# Reading a nanobody interface on FliT

The target is the flagellar protein FliT from Sedimenticola, possibly just one domain of it: MIEQILDLSQAMLSLAQDGEWEQVGALQQKRQQLVTESFPLDVDHMNHAETASQIQSILYLDKQLLHLASVQQKEISAALGKLNHGRQATKAYHTNARS

The starting binder is this 126-residue nanobody: QVQLVESGGGLVQPGGSLRLSCAASGSDISKNDHGWYRQAPGKQRELVAHILSSDITNYADSVKGRFTISRDNAKNTVYLQMNSLKPEDTAVYYCNEISYYPVGGGGPGFERKTSWGQGTQVTVSS

The two are predicted to dock like this:
Amino acid sequence: MIEQILDLSQAMLSLAQDGEWEQVGALQQKRQQLVTESFPLDVDHMNHAETASQIQSILYLDKQLLHLASVQQKEISAALGKLNHGRQATKAYHTNARS
Amino acid sequence: QVQLVESGGGLVQPGGSLRLSCAASGSDISKNDHGWYRQAPGKQRELVAHILSSDITNYADSVKGRFTISRDNAKNTVYLQMNSLKPEDTAVYYCNEISYYPVGGGGPGFERKTSWGQGTQVTVSS
């Protein structure tokens, strides 16, 4: 579910800003499972505008989270980078959504 | 204005149980994230459990299997069921609510707002 991935991404950034990096890692495991289960998307049965907006927000939040992890020298940066495989599927959806 | 009022704390023997309540007003808990935090004397406040608006839950390792976060949307109340309590669980317990709002200008970013309750004391002692 894209909405659940967005919720996790928001909570992860909030926890990271509060220094709760152990909990960020726990949520990343759940987020990665949802990304794996949610992609590729069924483009024939979704609200394309809403889904595209949610994906853009997820990608933005993920960038902010990776940046913050890097700045704070947190060892979870590699685990967060695993979302890149979901980003490739997300990019393919974004590219295929036809302008 | 969001107001959060914790209740249900008290003195309990090791191995006992308590259920904490966090009654919210001024917000719809089904649309926001909630957490339970605790602070023992001389220690930093730490996350115990949280529940997202999507009902995803997460727990600190020290409480997994013993504590359960839940909510009743009809009562606008978030709960923490605490079982198998240990002296190490002694602390003031706080609930919070986290809301996310789009950044102005239509970008993909979000601001967060955090509201805190005043806390309820839990003491686990023989």
């Amino acid at each position: 579910m894209i909405e659940q991935i967005l919720d996790l991404s928001q909570a992860m950034l909030s926890l990271a800003q509060d220094g709760e990096w152990e909990q960020v890692g726990a949520l990343q495991q759940k987020r990665q499972q949802l990304v794996t289960e949610s992609f590729p998307l069924d483009v024939d049965h979704m609200n394309h505008a809403e889904t595209a907006s949610q994906i853009q927000s997820i990608l933005y939040l993920d960038k902010q989270l990776l940046h913050l992890a890097s700045v704070q020298q947190k060892e979870i940066s590699a685990a967060l980078g695993k979302l890149n495989h979901g980003r490739q599927a997300t990019k393919a959806y974004h590219t295929n959504a036809r302008s | 204005q969001v107001q959060l009022v914790e209740s249900g704390g008290g003195l309990v023997q090791p191995g006992g149980s308590l259920r904490l309540s966090c009654a919210a007003s001024g917000s719809d808990i089904s649309k926001n994230d909630h957490g339970w935090y605790r602070q023992a004397p001389g220690k930093q406040r730490e996350l115990v459990a949280h529940i997202l608006s999507s009902d995803i839950t997460n727990y600190a390792d020290s409480v997994k299997g013993r504590f359960t976060i839940s909510r009743d949307n009809a009562k606008n109340t978030v709960y923490l069921q605490m079982n198998s309590l240990k002296p190490e669980d002694t602390a003031v317990y706080y609930c919070n609510e986290i809301s996310y709002y789009p950044v102005g200008g239509g970008g993909p970013g979000f601001e967060r707002k955090t509201s805190w309750g005043q806390g309820t004391q839990v003491t686990v002692s023989s």

The site is largely helical, mixing polar target residues such as D7, Q10 and S57 with leucines such as L8, L15 and L27. The nanobody meets it mainly through its CDR2 and CDR3 loops. Numbering runs sequentially along each chain, and edits always name binder residues.

All structures are computed, and each edit's effect is inferred from a predicted interface rather than measured. Every mutant is compared with the template, the best design so far.

## CDR2 and its neighbouring loops

What does S53W do in CDR2? The mutant comes out far behind in the prediction. The original serine hydrogen-bonds to target D7, whereas the tryptophan mutant has no reliable pose, so its contacts cannot tell us why.

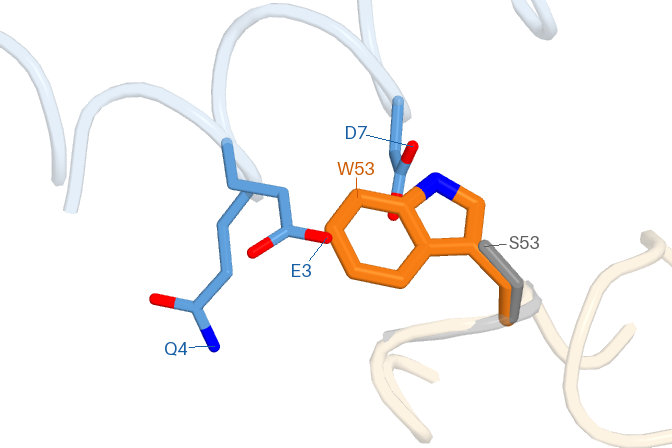
S53W laid onto the template's pose near target E3, Q4 and D7, with the old side chain gray, the new one orange and target residues blue. Throughout, dashed lines are the polar contacts of just the one model drawn; the text follows the consensus of the predictions, so the two can differ.

How does S54E+P108L+F110W fare? Predicted affinity is much lower. In the template, S54 hydrogen-bonds to target D7, P108 rests against Q56 and Y60, and F110 touches L6, S57 and L61. Glutamate beside D7 could be repelled, but the model cannot place this mutant confidently, and no edit is isolated.

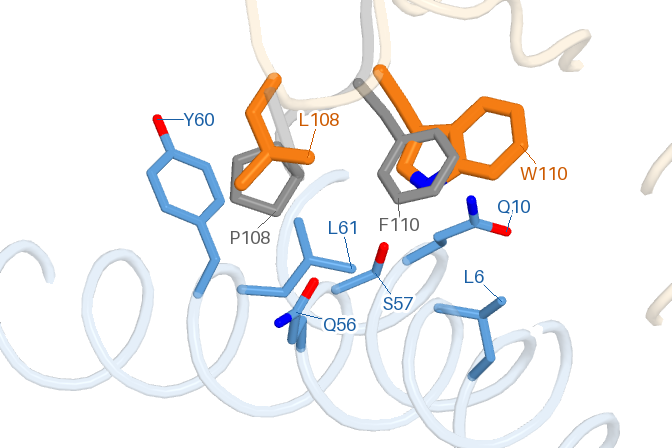
F110W and P108L laid onto the template's pose near target L6, S57, Y60 and L61.

What about D33T+S53W+Y100W, one edit in each CDR? It comes out ahead in the prediction and becomes the template. W53 lies against target E3, L6 and D7 and hydrogen-bonds to D7 and Q10. W100 gives up tyrosine's hydrogen bond to the Q10 backbone but adds L13 to its packing on Q10 and S14. T33 only grazes the target.

Since S53W alone falls far behind, its value evidently depends on one or both companions. Large rings may cover the helix well when their surroundings accommodate them.

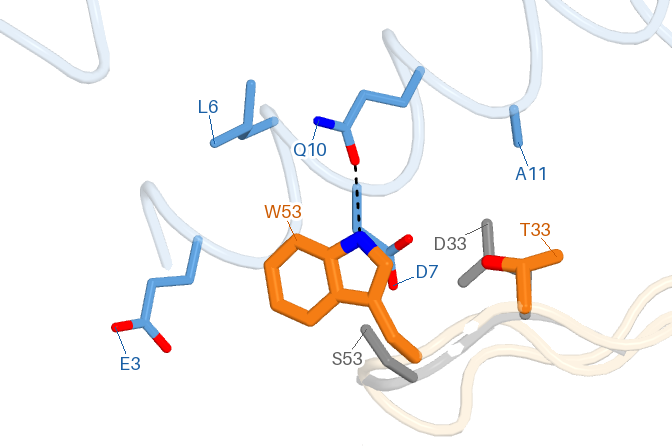
S53W and D33T with target E3, L6, D7, Q10 and A11.

Can CDR2 take D55P? Predicted affinity is lower. The aspartate only brushes target D7, and the proline only brushes Q4. Contacts elsewhere actually grow, so they leave the result unexplained, though proline may constrain the loop awkwardly.

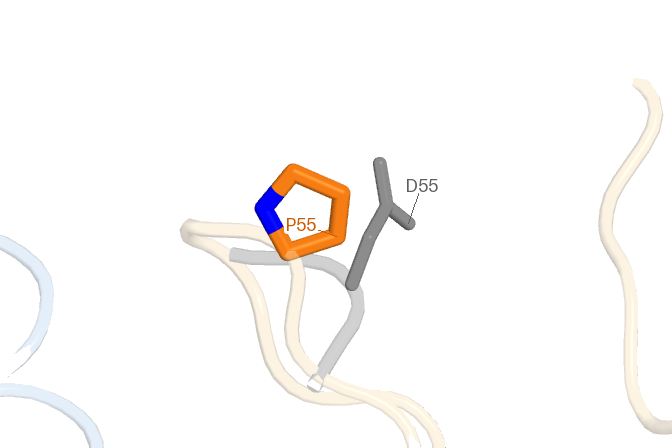
D55P, with no target residue close enough to be drawn.

What happens with H50K, at the base of CDR2? The prediction puts it far behind, with no dependable pose. The histidine sits against target L15, a nonpolar neighbour that would probably offer lysine's charge little compensation.

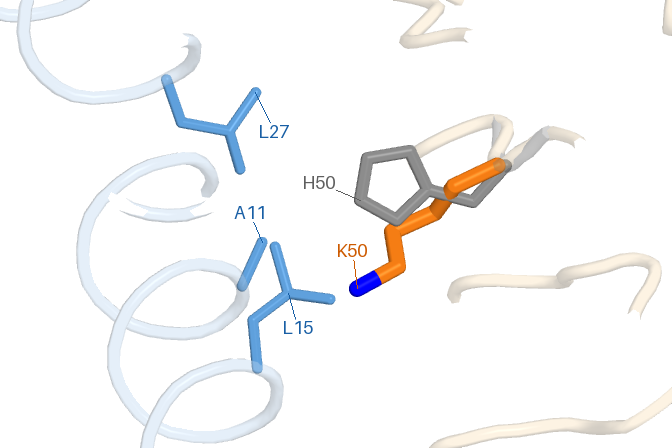
H50K laid onto the template's pose near target A11, L15 and L27.

And H50D+I98L+G109K? Predicted affinity is again much lower, and the complex is uncertain. I98 and G109 in CDR3 hardly reach the target, while H50 contacts L15. Both mutants at position 50 fit the idea that charge is unwelcome there, although this one changes other residues too.

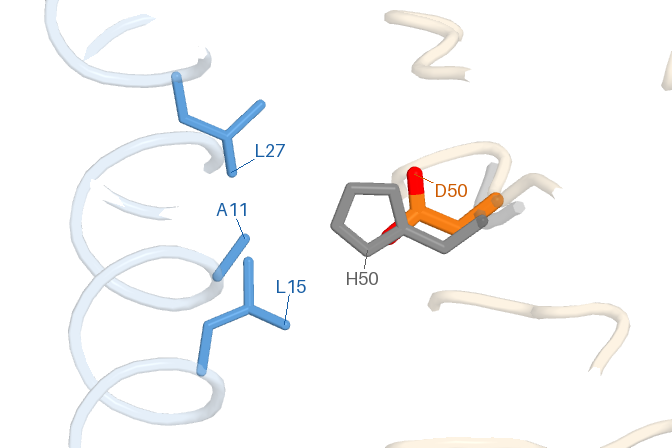
H50D with target A11, L15 and L27.

## CDR3 and the middle of CDR2

What follows from F110Q in CDR3? This mutant comes out far ahead in the prediction and is the new template. Phenylalanine simply leaned on target S57, whereas glutamine hydrogen-bonds to both S57 and Q10. Binder W100 also gains packing on target L61, while binder R112 loses its bond to the S14 backbone. An amide can donate and accept hydrogen bonds, which likely suits these polar neighbours better than a hydrocarbon ring.

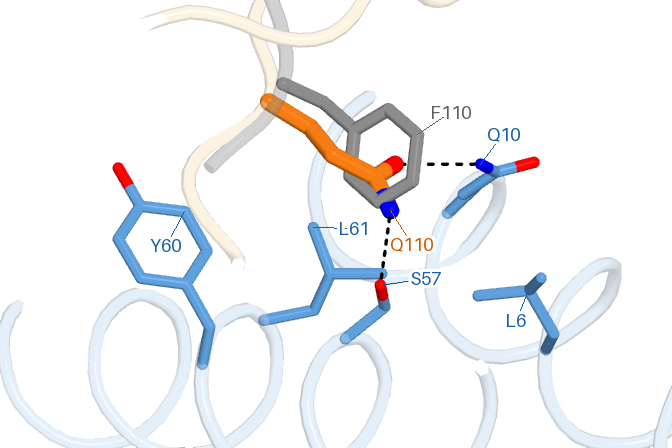
F110Q with target L6, Q10, S57, Y60 and L61.

How much does L52V, one carbon shorter, matter in CDR2? Predicted affinity is much lower. Leucine spans target D7, L8 and A11, but valine misses A11. Other contacts rearrange, with binder W53 leaving target L6 and binder R112 losing its hydrogen bond to S14. Leucine's reach may help seat both loops.

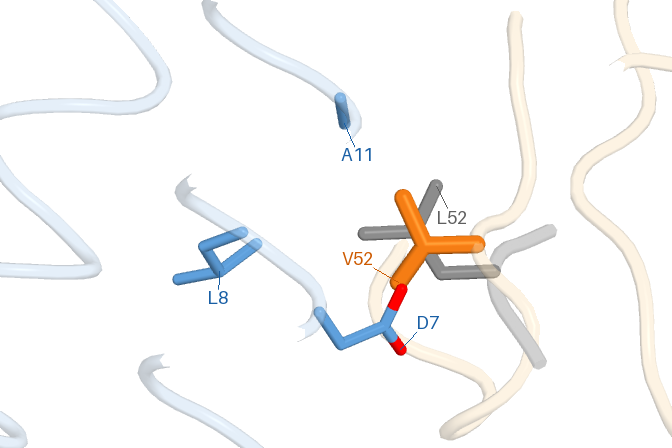
L52V with target D7, L8 and A11.

What does G109L bring to CDR3? It comes out behind in the prediction. Leucine packs against target Y60, which glycine scarcely touched, but neighbouring Q110 loses its hydrogen bond to S57. The added contact seems a poor trade, perhaps because glycine's flexibility helps position Q110.

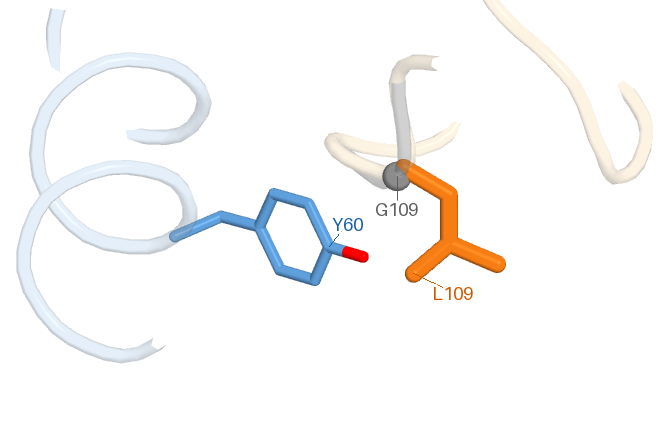
G109L beside target Y60.

Where does G109N+Q110Y+R112E land? Far behind in the prediction, with no trustworthy pose. It replaces the glycine, the amide that bonds to target Q10 and S57, and the arginine that bonds to S14 and Q17 and forms a salt bridge with D18. Glutamate might repel D18, but any of these edits could be responsible.

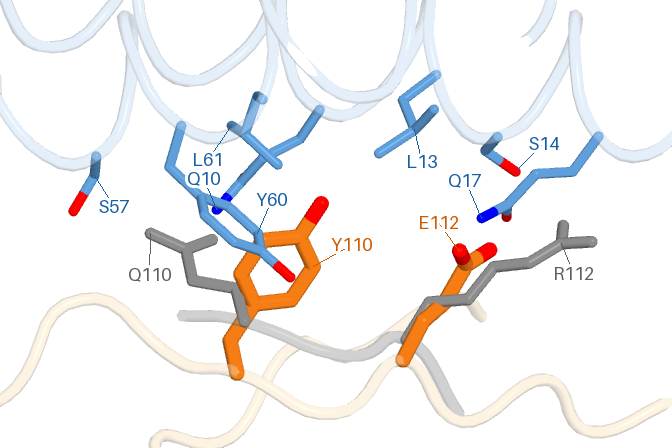
R112E and Q110Y laid onto the template's pose near target Q10, S14, Q17 and S57.

## Around the target's first helix

What is the effect of T33A+S54F+I98T? Predicted affinity is much lower, and the model settles on no clear arrangement. T33 and I98 are marginal contacts, while S54 hydrogen-bonds to target D7 through both backbone and side chain. Losing its hydroxyl is a plausible cause, though an unproven one.

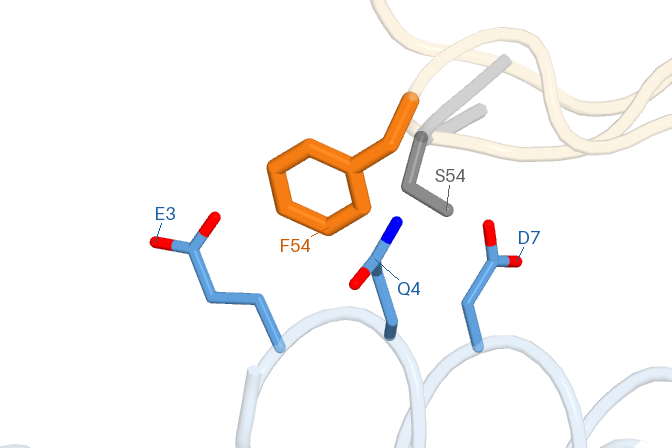
S54F laid onto the template's pose near target E3, Q4 and D7.

How does CDR2 respond to S54T+I56R+Y59R? The mutant falls far behind in the prediction, without a credible pose. Threonine keeps a hydroxyl but adds a branch where S54 meets target D7. Arginine brings charge where I56 lies on Q4 and L8, and Y59 was only peripheral. Their effects cannot be separated.

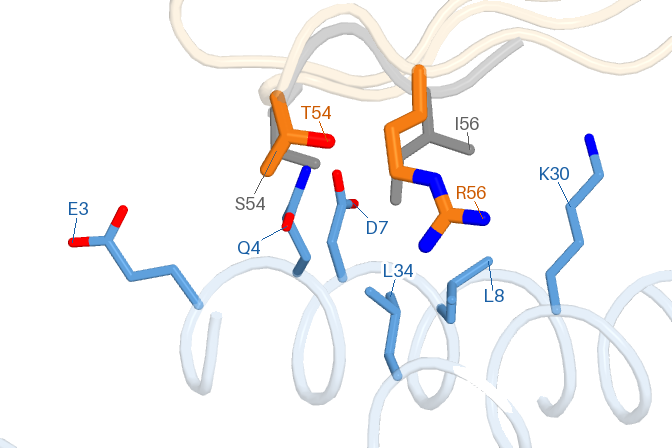
I56R and S54T laid onto the template's pose near target Q4, D7, L8 and K30.

What of P108T+G109S+R112N in CDR3? Predicted affinity is much lower, with the binder's placement in doubt. The edits remove the proline lying on target Q56 and Y60, the flexible glycine, and the long cation that reaches S14, Q17 and D18. Loop shape and lost contacts could both contribute.

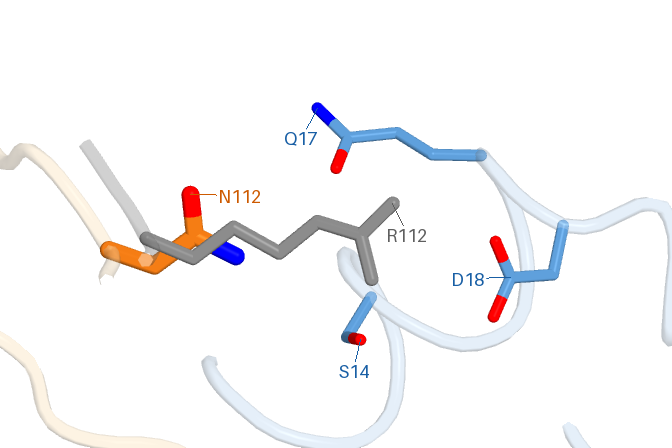
R112N with target S14, Q17 and D18.

How does L52F+G109H+Q110D compare? It comes out far behind in the prediction and yields no convincing complex. Phenylalanine may crowd leucine's place on target D7, L8 and A11. Histidine adds bulk to CDR3, and aspartate is shorter than Q110 and lacks its hydrogen-bond donor. None can be blamed alone.

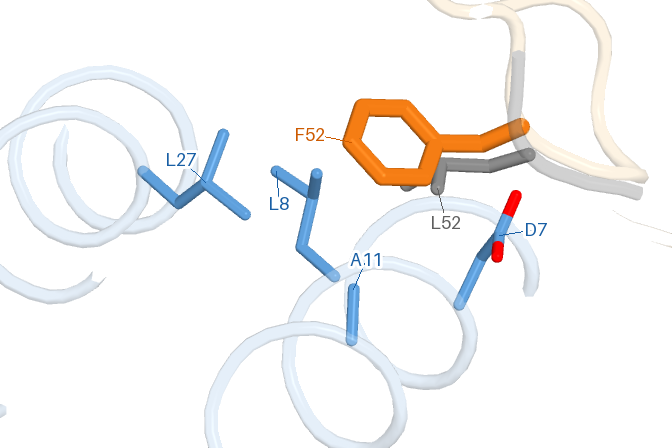
L52F with target D7, L8, A11 and L27.

What do the conservative edits D55E+Y59F+R112K change? Predicted affinity is about the same, so the template stays. Positions 55 and 59 remain at the fringe. Lysine keeps the hydrogen bonds to target S14 and Q17 but loses arginine's packing and the D18 salt bridge, while binder Q110 gains packing on S57, Y60 and L61. The salt bridge appears dispensable, at least in this combination.

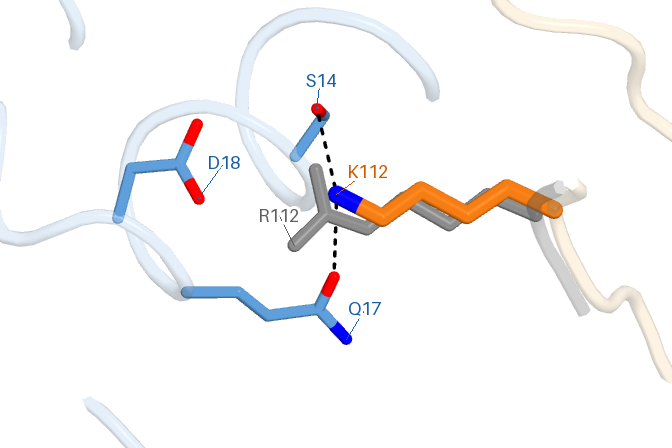
R112K with target S14, Q17 and D18.

## Side-chain shape in CDR2

What does I56F do? The prediction places it behind. Isoleucine contacts target Q4 and L8, whereas phenylalanine keeps L8 and trades Q4 for L27 and K30. The backbone of neighbouring T57 loses its hydrogen bond to K30, suggesting that the ring nudges the loop out of position.

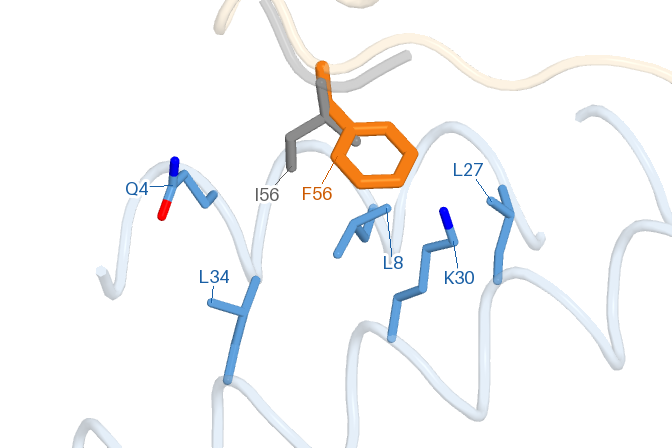
I56F with target Q4, L8, L27, K30 and L34.

What results from L52V+W53L+S54N? Predicted affinity is much lower. V52 retains only target A11, L53 touches Q4 and D7 without tryptophan's hydrogen bonds, and N54 makes no lasting contact. Binder N58 also lets go of Q23 and L27. Much of CDR2's hold is lost, though L52V is already costly alone.

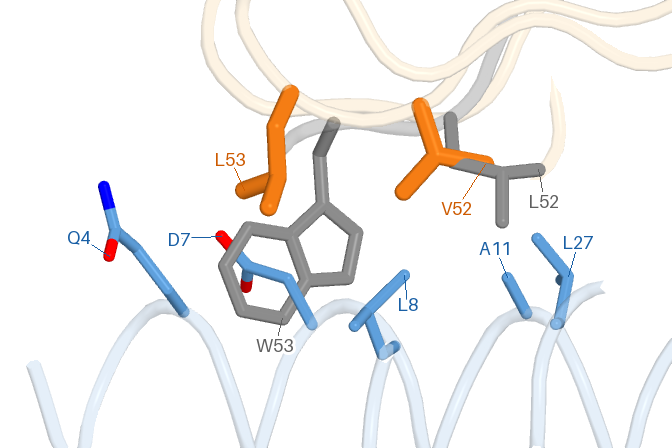
W53L and L52V, with the template laid onto the new pose, near target D7, L8 and A11.

And L52P on its own? It comes out far behind in the prediction. Proline keeps target A11 but loses D7 and L8. As with L52V, binder W53 leaves L6 and R112 loses its bond to S14, supporting the inference that leucine's shape matters beyond its own contacts.

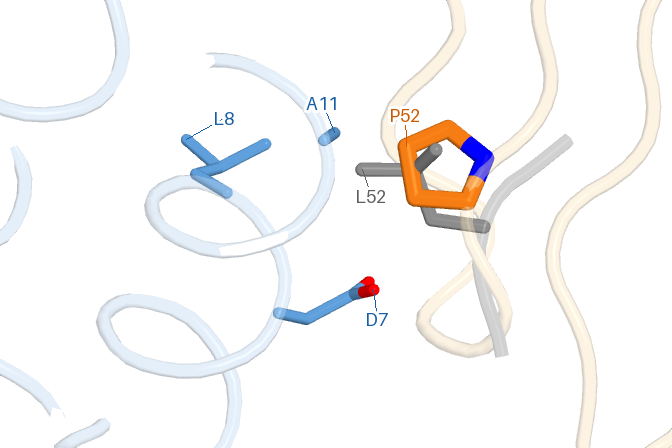
L52P with target D7, L8 and A11.

## What the target asks of a binder

The best design carries D33T+S53W+Y100W+F110Q and comes out far ahead of the start, with a confidently predicted interface: QVQLVESGGGLVQPGGSLRLSCAASGSDISKNTHGWYRQAPGKQRELVAHILWSDITNYADSVKGRFTISRDNAKNTVYLQMNSLKPEDTAVYYCNEISWYPVGGGGPGQERKTSWGQGTQVTVSS

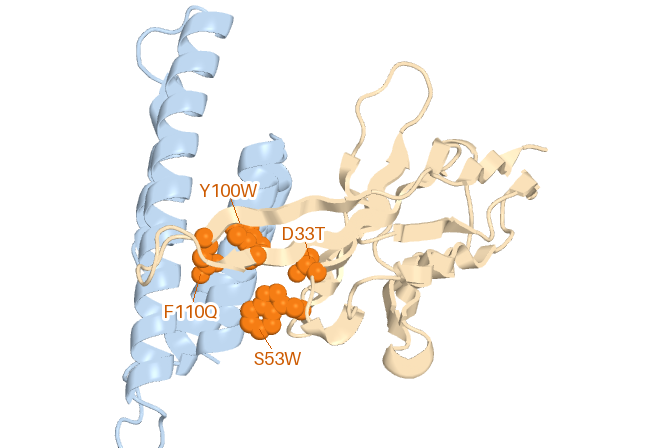
The final complex, with the target pale blue, the binder pale orange and side chains that differ from the start as orange spheres.

In CDR2, the predictions favor leucine at 52 across target D7, L8 and A11, a small hydroxyl at 54 facing D7, and isoleucine at 56 against Q4 and L8. Binder T57 and N58 add hydrogen bonds to target K30 and Q23. Tryptophans at 53 and 100 cover the helix from E3 to L13, but are favored only as a set with T33.

In CDR3, the clearest gain is glutamine at 110, bridging target Q10 and S57. The predictions also favor keeping P108 against Q56 and Y60, glycine at 109, and a long positive side chain at 112 to reach S14 and Q17, although the evidence for 108 and 112 comes from combined edits.

They argue against charge at 50, shorter residues at 52, proline at 55, and added bulk at 56 or 109, where new packing comes at the cost of a neighbour's hydrogen bond.